Nanobody edits at a helical surface of octopus profilin

The binder covers a largely helical surface of octopus profilin, where tryptophans and aliphatic side chains lie among polar and charged residues. It is a 116-residue nanobody, numbered sequentially rather than by an antibody scheme. All structures and changes in binding are computed, and none has been checked by experiment.

Target sequence: MNSLAFAPASHYHQNSSWKKWLEHLLKNFKNLELREAGLVLHSGLTLSRSKGFKITNKELQHIGNCFCDPTIELISLNGITYCIKVFTPTQLVAFNGARYVVISKTQSMFIILLCSSPKKSRALSDWLKIAASKIIDPQP

Starting nanobody: EVQLQASGGGLVQAGGSLRLSCAASRSTLSLFIWGWYRQAPGKQRELVASIFDPGFANYPDSVKGRFAISRDNAENTVYLQMNSLKPEDTAVYYCNTLSGGATEFWGQGTQVTVSS

Modelled complex:
Amino acid sequence: MNSLAFAPASHYHQNSSWKKWLEHLLKNFKNLELREAGLVLHSGLTLSRSKGFKITNKELQHIGNCFCDPTIELISLNGITYCIKVFTPTQLVAFNGARYVVISKTQSMFIILLCSSPKKSRALSDWLKIAASKIIDPQP
Amino acid sequence: EVQLQASGGGLVQAGGSLRLSCAASRSTLSLFIWGWYRQAPGKQRELVASIFDPGFANYPDSVKGRFAISRDNAENTVYLQMNSLKPEDTAVYYCNTLSGGATEFWGQGTQVTVSS
């Protein structure tokens, strides 16, 4: 149900620690043309994001629904629509021309990466799948 | 290429402590996440500690409060301090790291045996 909605933000790692990690990631993934990144709790709270990363509450709720309903074919981020081409219960990859987004779902959050090098999308999605597997969500 | 050398395993009585070390060869690769995994006979490998570098550490409930992962940037080494050991902690322990090229590098296992 909504168990994550009842956990206060203090149960999660400090935003400054996540911000440093995201900055490190963005600096080192320029060759994959990683443009923006966000760490967003299922509740809607953003733990950390790059400067240009934006998502509305409606867009986030729809992404959450996509992980429960594999018949959904489209997502939106900051008003831009992407077509889902790869989907598992914990990860989706969606495209709009030369841009794409990879979203991994953990127990408590979405990790959202926006990129503009679609031929390298599998390398990034594989990397993110591994990285997400190393997040052990805090227990209330 | 990063080479990882895990050490520090051994035999210890229940309630005791061990400190595992994982030394990484020098590399120009950016390393984002370090982990310690364990695998007991007949069981699946499980993550027991991770550290997002720079950032923070994570632990499953089974070891939280007993295990601590740390980094020594000067020595290019990560450690796993294991306290209040239980027979259930008996396993081969592996360290790994995740680079930016979707490449995980794994150390050789080091055996930890906790006798009752």

Initially, the nanobody's CDR1 loop lies around target Trp21 and Asn28, CDR2 spans Trp18 to Ile136, and CDR3 meets Trp127 and Ile130. Framework residues also reach target Lys134 and Ile136. Each mutant is compared with the baseline, the best design up to that point. Edited positions always belong to the nanobody.

The first mutant combines Pro54Gly and Asn58Gln in CDR2 with Gly100Tyr in CDR3. Pro54 rests on target Lys20, Asn58 contacts Ile136, and Gly100 grazes Phe29 and Trp127. The calculation favors this mutant, which becomes the baseline. Tyr100 lies against target His24, Asn28 and Phe29, while Gln58 reaches Trp18 and hydrogen-bonds to the Ile136 backbone. Gly54 only brushes His24, and nanobody Ser30 and Phe32 lose hydrogen bonds. The larger side chains at 58 and 100 plausibly cover more surface, although no edit is isolated.

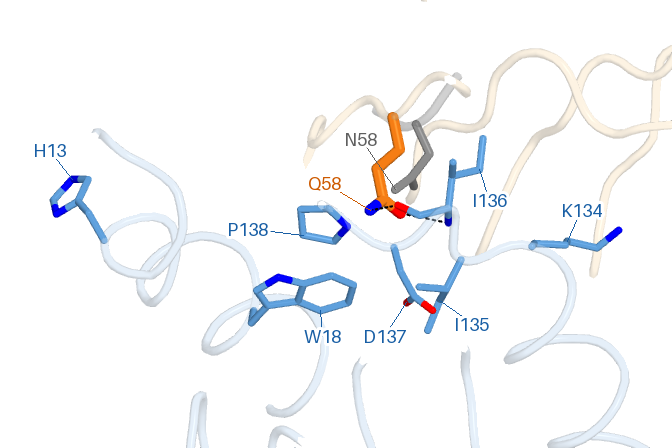
Asn58Gln near Trp18 and Ile136, with the old side chain gray, the new one orange and target residues blue. These views use one predicted model apiece and draw its polar contacts as dashes; the text goes by what most predictions agree on, which may be fewer bonds.

Trp34Met in CDR1 is next paired with Leu98Tyr and Ser99Asn in CDR3. Trp34 has no persistent target contact, Leu98 touches Trp127, Ile130, Ala131 and Lys134, and the Ser99 backbone hydrogen-bonds to Trp127. The mutant scores far below the baseline and is dropped. Tyr98 keeps the same partners and adds a hydrogen bond to the Trp127 backbone, Asn99 retains its bond, and Met34 stays off the target. Nanobody Gln58 loses Trp18, but the contacts scarcely explain so large a decline.

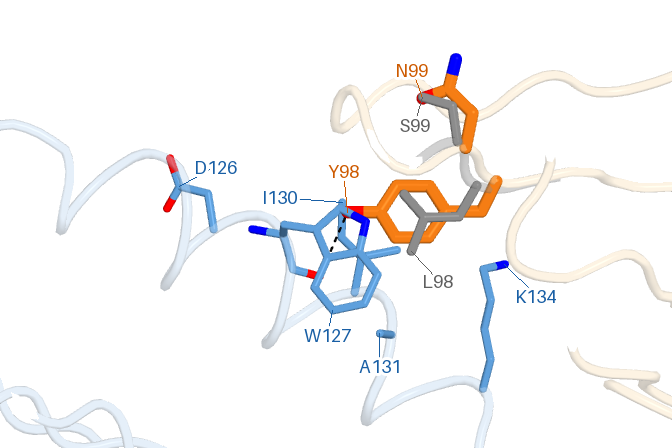
Leu98Tyr and Ser99Asn beside target Trp127, Ile130, Ala131 and Lys134.

Ile33Ser alone replaces a CDR1 side chain that leans on target Lys134. The modelled interface improves, and Ser33 is carried forward. The serine hardly reaches Lys134, but nanobody Phe32 gains Ala131, Tyr100 gains Leu25, and Ser30 recovers its hydrogen bond to Asn28. Removing a bulky, branched group may let the neighboring residues settle against the target.

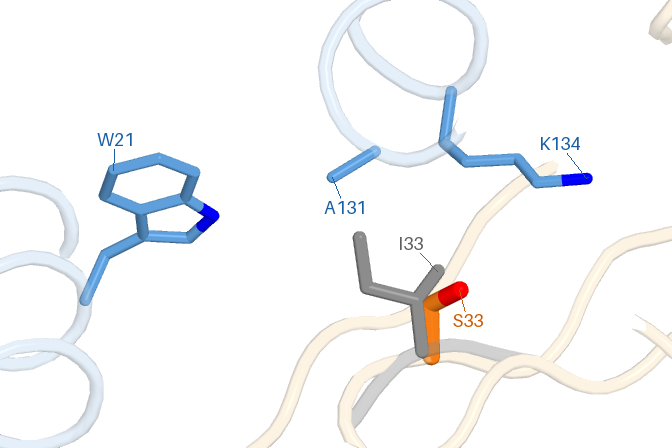
Ile33Ser near target Trp21, Ala131 and Lys134.

Ser50Pro edits a CDR2 residue that hydrogen-bonds to the backbone of target Lys134. The change is computed to be strongly unfavorable, so Ser50 stays. Pro50 makes no lasting contact, and the nanobody adopts a different pose. Proline lacks a hydrogen-bond donor and constrains the backbone, and either property could undo the original fit.

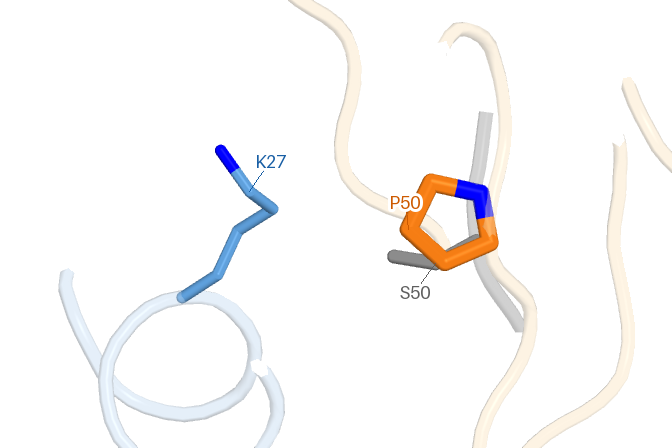
Ser50Pro near target Lys27, with the old binder superimposed on the new pose.

Ser33Ile, Gln58Asn and Tyr100Gly together restore three starting residues. Ser33 skims target Lys134, Gln58 spans Trp18 and Ile136, and Tyr100 covers His24, Leu25, Asn28, Phe29 and Trp127. This mutant is a poorer predicted binder and is set aside. Ile33 contacts Ala131 and Lys134, Asn58 keeps Ile136 but misses Trp18, and Gly100 makes only glancing contacts. Nanobody Phe32 trades Trp21 and Ala131 for Asn28 and Phe29. Reduced coverage of the target's aromatic residues is a likely contributor.

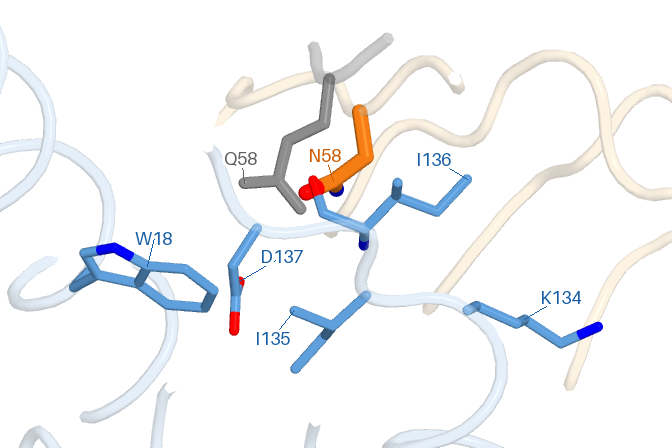
Gln58Asn beside target Trp18, Ile135 and Ile136.

Another mutant carries Ser33Thr, Gly54Asp and the CDR3 edit Asn96Met. Ser33 and Gly54 lightly touch target Lys134 and His24, respectively, while Asn96 hydrogen-bonds to Lys134. The calculation strongly disfavors the combination, leaving the baseline unchanged. No reliable pose emerges, so new contacts cannot be assigned. Methionine cannot reproduce the asparagine's polar interaction, but the other edits may also matter.

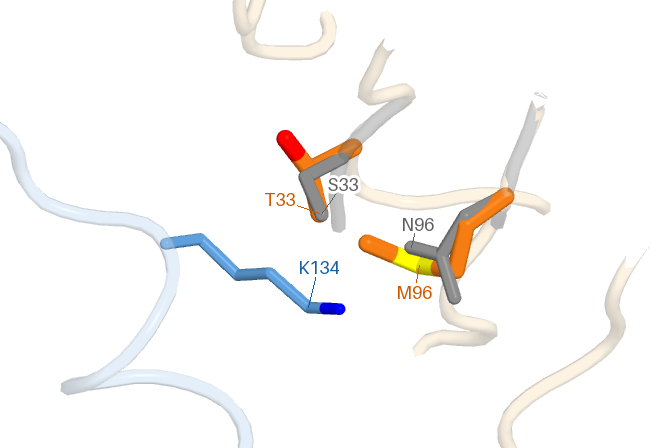
Asn96Met and Ser33Thr near target Lys134, with the mutant superimposed on the earlier pose.

Phe32Tyr, Leu98Val and Ser99Thr are conservative edits in CDR1 and CDR3. Phe32 sits against target Trp21, Trp127 and Ala131, Leu98 against Trp127, Ile130 and Ala131, and Ser99 bonds to Trp127 through its backbone. The mutant scores about level with the baseline and is not adopted. Tyr32 adds hydrogen bonds to Trp21 and the Ala131 backbone, and Thr99 preserves the bond to Trp127. The shorter Val98 touches Ile130 and Lys134 but gives up Trp127 and Ala131, so gains and losses may cancel.

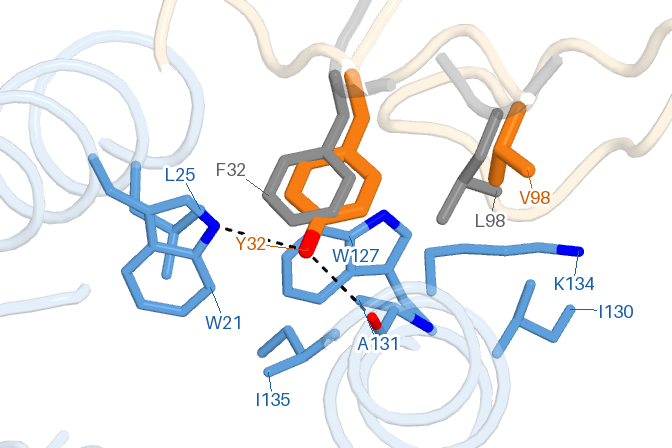
Phe32Tyr and Leu98Val among target Trp21, Trp127, Ile130 and Ala131.

Thr28Ile and Ser33Asn in CDR1 then accompany Ala57Thr in CDR2. Of the old residues, only Ser33 touches the target, lightly at Lys134. The result is a better predicted binder, and all three edits enter the baseline. Asn33 makes fuller contact with Lys134, while Ile28 and Thr57 remain off the interface and nanobody Ser30 loses its hydrogen bond to Asn28. Asparagine may offer the lysine a polar neighbor without isoleucine's branching near the backbone, although indirect effects of the other edits are possible.

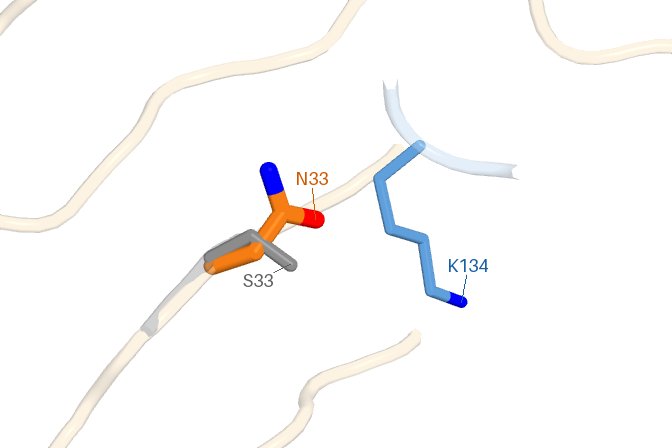
Ser33Asn beside target Lys134.

Gln58Asn, now on its own, shortens the side chain that touches target Trp18 and Ile136 and hydrogen-bonds to the latter's backbone. The modelled interface deteriorates, and Gln58 is retained. Asn58 keeps the hydrogen bond and picks up Ile135 but no longer reaches Trp18. Glutamine's extra methylene therefore appears useful for bridging the helix and the loop.

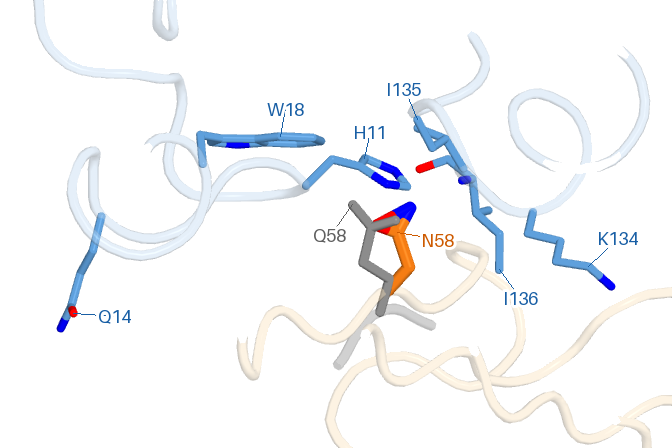
Gln58Asn between target Trp18, Ile135 and Ile136.

Ile28Thr, Thr57Ala and Tyr100Gly revert two residues without stable target contacts and the tyrosine covering His24, Leu25, Asn28, Phe29 and Trp127. The mutant falls far below the baseline in the calculation and is discarded. Thr28 and Ala57 remain off the target, and Gly100 offers only a backbone hydrogen bond to Asn28. Nanobody Phe32 again leaves Trp21 and Ala131, this time for His24 and Asn28. Losing the tyrosine ring is the likeliest cause, as it may both cover this patch and keep Phe32 in place.

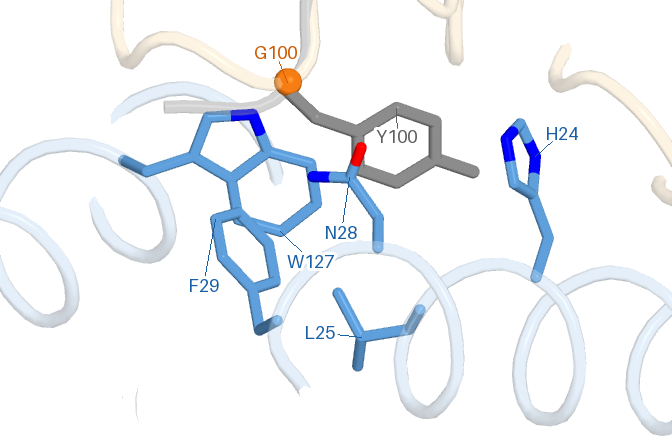
Tyr100Gly against target His24, Leu25, Asn28, Phe29 and Trp127.

Asp53Gln in CDR2, with Asn96Ser and Ser99Arg in CDR3, alters residues that hydrogen-bond to target His24, Lys134 and Trp127, respectively. The set is computed to be highly unfavorable and is not kept. The pose shifts, Gln53 and Ser96 have no persistent partners, and Arg99 merely brushes target Lys85. These hydrogen bonds may jointly orient the nanobody, but their separate contributions are unresolved.

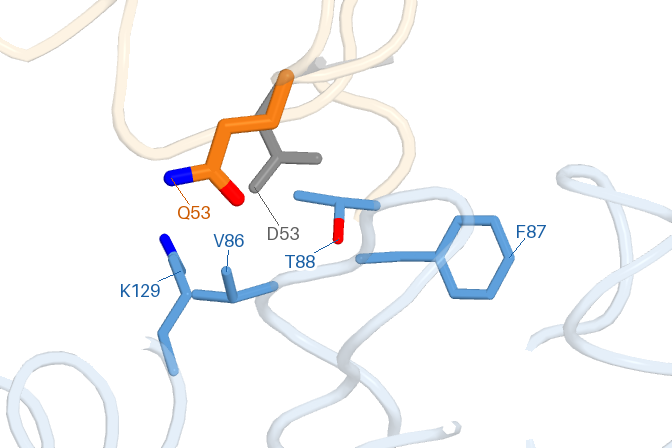
Asp53Gln near target Val86, Phe87, Thr88 and Lys129, with the old binder superimposed on the new pose.

Phe52Leu in CDR2 is combined with Gly101Ser and Ala102His in CDR3. Phe52 contacts target Trp21, Lys134 and Ile135, Gly101 grazes Phe29 and Trp127, and Ala102 grazes Trp127. This is a much poorer predicted binder, so the baseline stands. Leu52 keeps Trp21 and Ile135 but loses Lys134, Ser101 has no lasting contact, and His102 gains nothing. Nanobody Glu104 also loses Ile130. The broad ring may fill its site better than leucine, or the larger CDR3 residues may distort their loop.

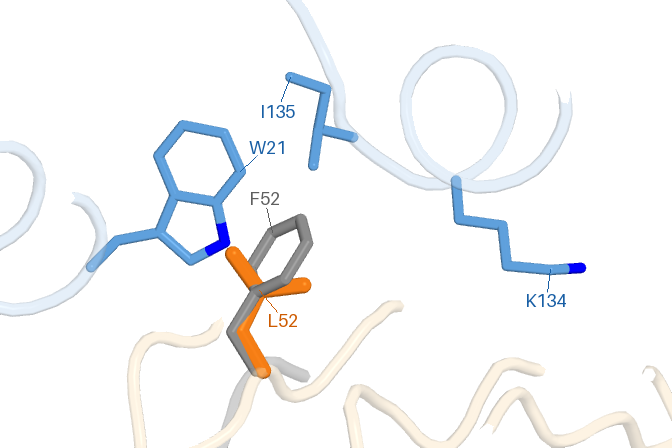
Phe52Leu beside target Trp21, Lys134 and Ile135.

Phe32Ile, Gly54Arg and Phe56Pro affect CDR1 and CDR2. Phe32 meets target Trp21, Trp127 and Ala131, Gly54 skims His24, and Phe56 lies along Gln14, Ser17 and Trp18. The modelled interface deteriorates sharply, and none of the edits is retained. Ile32 loses Ala131 and Pro56 loses Gln14. Arg54 contacts His24 and forms a backbone-to-backbone hydrogen bond with Trp21, while nanobody Asp53 no longer rests against His24. Removing two aromatic rings probably outweighs what arginine adds.

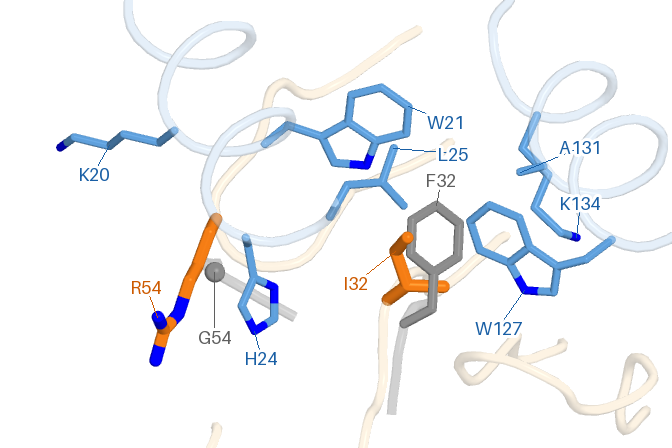
Phe32Ile and Gly54Arg near target Trp21, His24, Trp127 and Ala131.

Glu104Tyr alone replaces a CDR3 residue that touches target Ile130 and forms a salt bridge with Lys134. The calculation strongly disfavors it, and Glu104 stays. Tyr104 touches both partners but cannot form the salt bridge, and nanobody Tyr100 loses His24. This suggests that the position needs negative charge more than additional bulk.

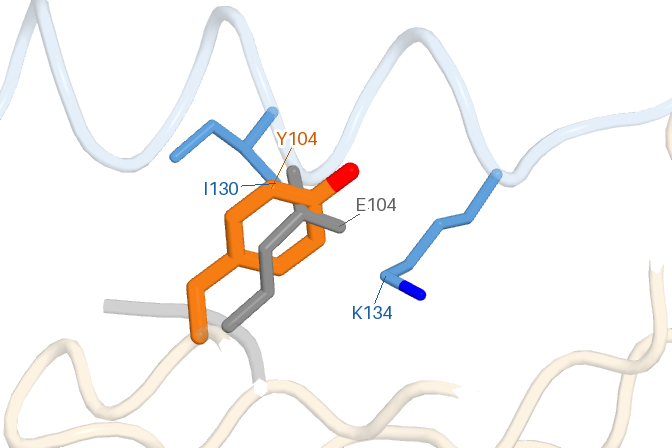
Glu104Tyr beside target Ile130 and Lys134.

Tyr59Ile in CDR2 joins Asn96Val and Ser99Val in CDR3. Tyr59 brushes target Ile136, while Asn96 and the Ser99 backbone hydrogen-bond to Lys134 and Trp127, respectively. The mutant scores far below the baseline and is not carried forward. The pose shifts, leaving Ile59 and Val96 without stable partners and Val99 against target Phe6. Nanobody Asn33, Tyr37 and Leu47 all lose Lys134. Every mutant lacking Asn96 has a displaced or uncertain pose, which suggests an anchoring role, although that position is never edited alone.

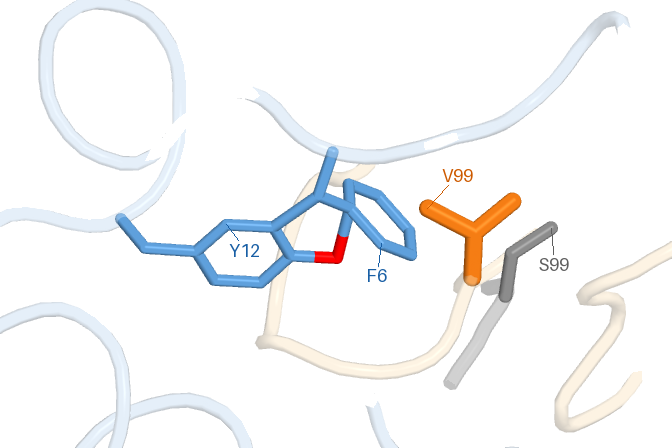
Ser99Val near target Phe6 and Tyr12, with the old binder superimposed on the new pose.

The best design overall carries Thr28Ile, Ile33Asn, Pro54Gly, Ala57Thr, Asn58Gln and Gly100Tyr. It is a far better predicted binder than the starting nanobody, and its interface is modelled with confidence.

Final nanobody: EVQLQASGGGLVQAGGSLRLSCAASRSILSLFNWGWYRQAPGKQRELVASIFDGGFTQYPDSVKGRFAISRDNAENTVYLQMNSLKPEDTAVYYCNTLSYGATEFWGQGTQVTVSS

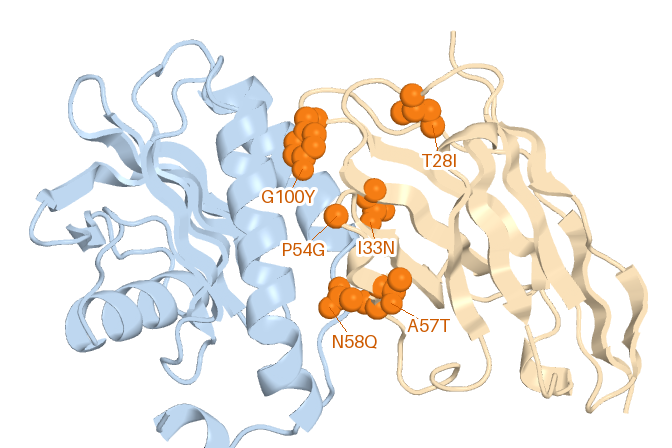
The final complex, with the target pale blue, the binder pale orange and side chains that differ from the start as orange spheres.

The predictions favor a binder that surrounds target Lys134 with polar partners. Nanobody Glu104 supplies the salt bridge, Tyr37 and Asn96 provide hydrogen bonds, and Ser50 engages the lysine's backbone. Beside them, position 33 does better with serine than isoleucine and holds asparagine in the best design.

On the surrounding surface, the predictions favor aromatic rings: nanobody Phe32 and Phe52 at target Trp21, Phe56 at Trp18, and Tyr100 across His24 to Phe29 and Trp127. Gln58 has the length to link Trp18 with Ile136, Leu98 provides aliphatic contact around Ile130, and Asp53 and Ser99 hydrogen-bond to His24 and Trp127. The clearest edits to avoid are proline at 50, asparagine at 58 and a neutral ring in place of Glu104. Replacing Asn96 or removing the interface rings also appears unfavorable, though that evidence comes only from combined edits.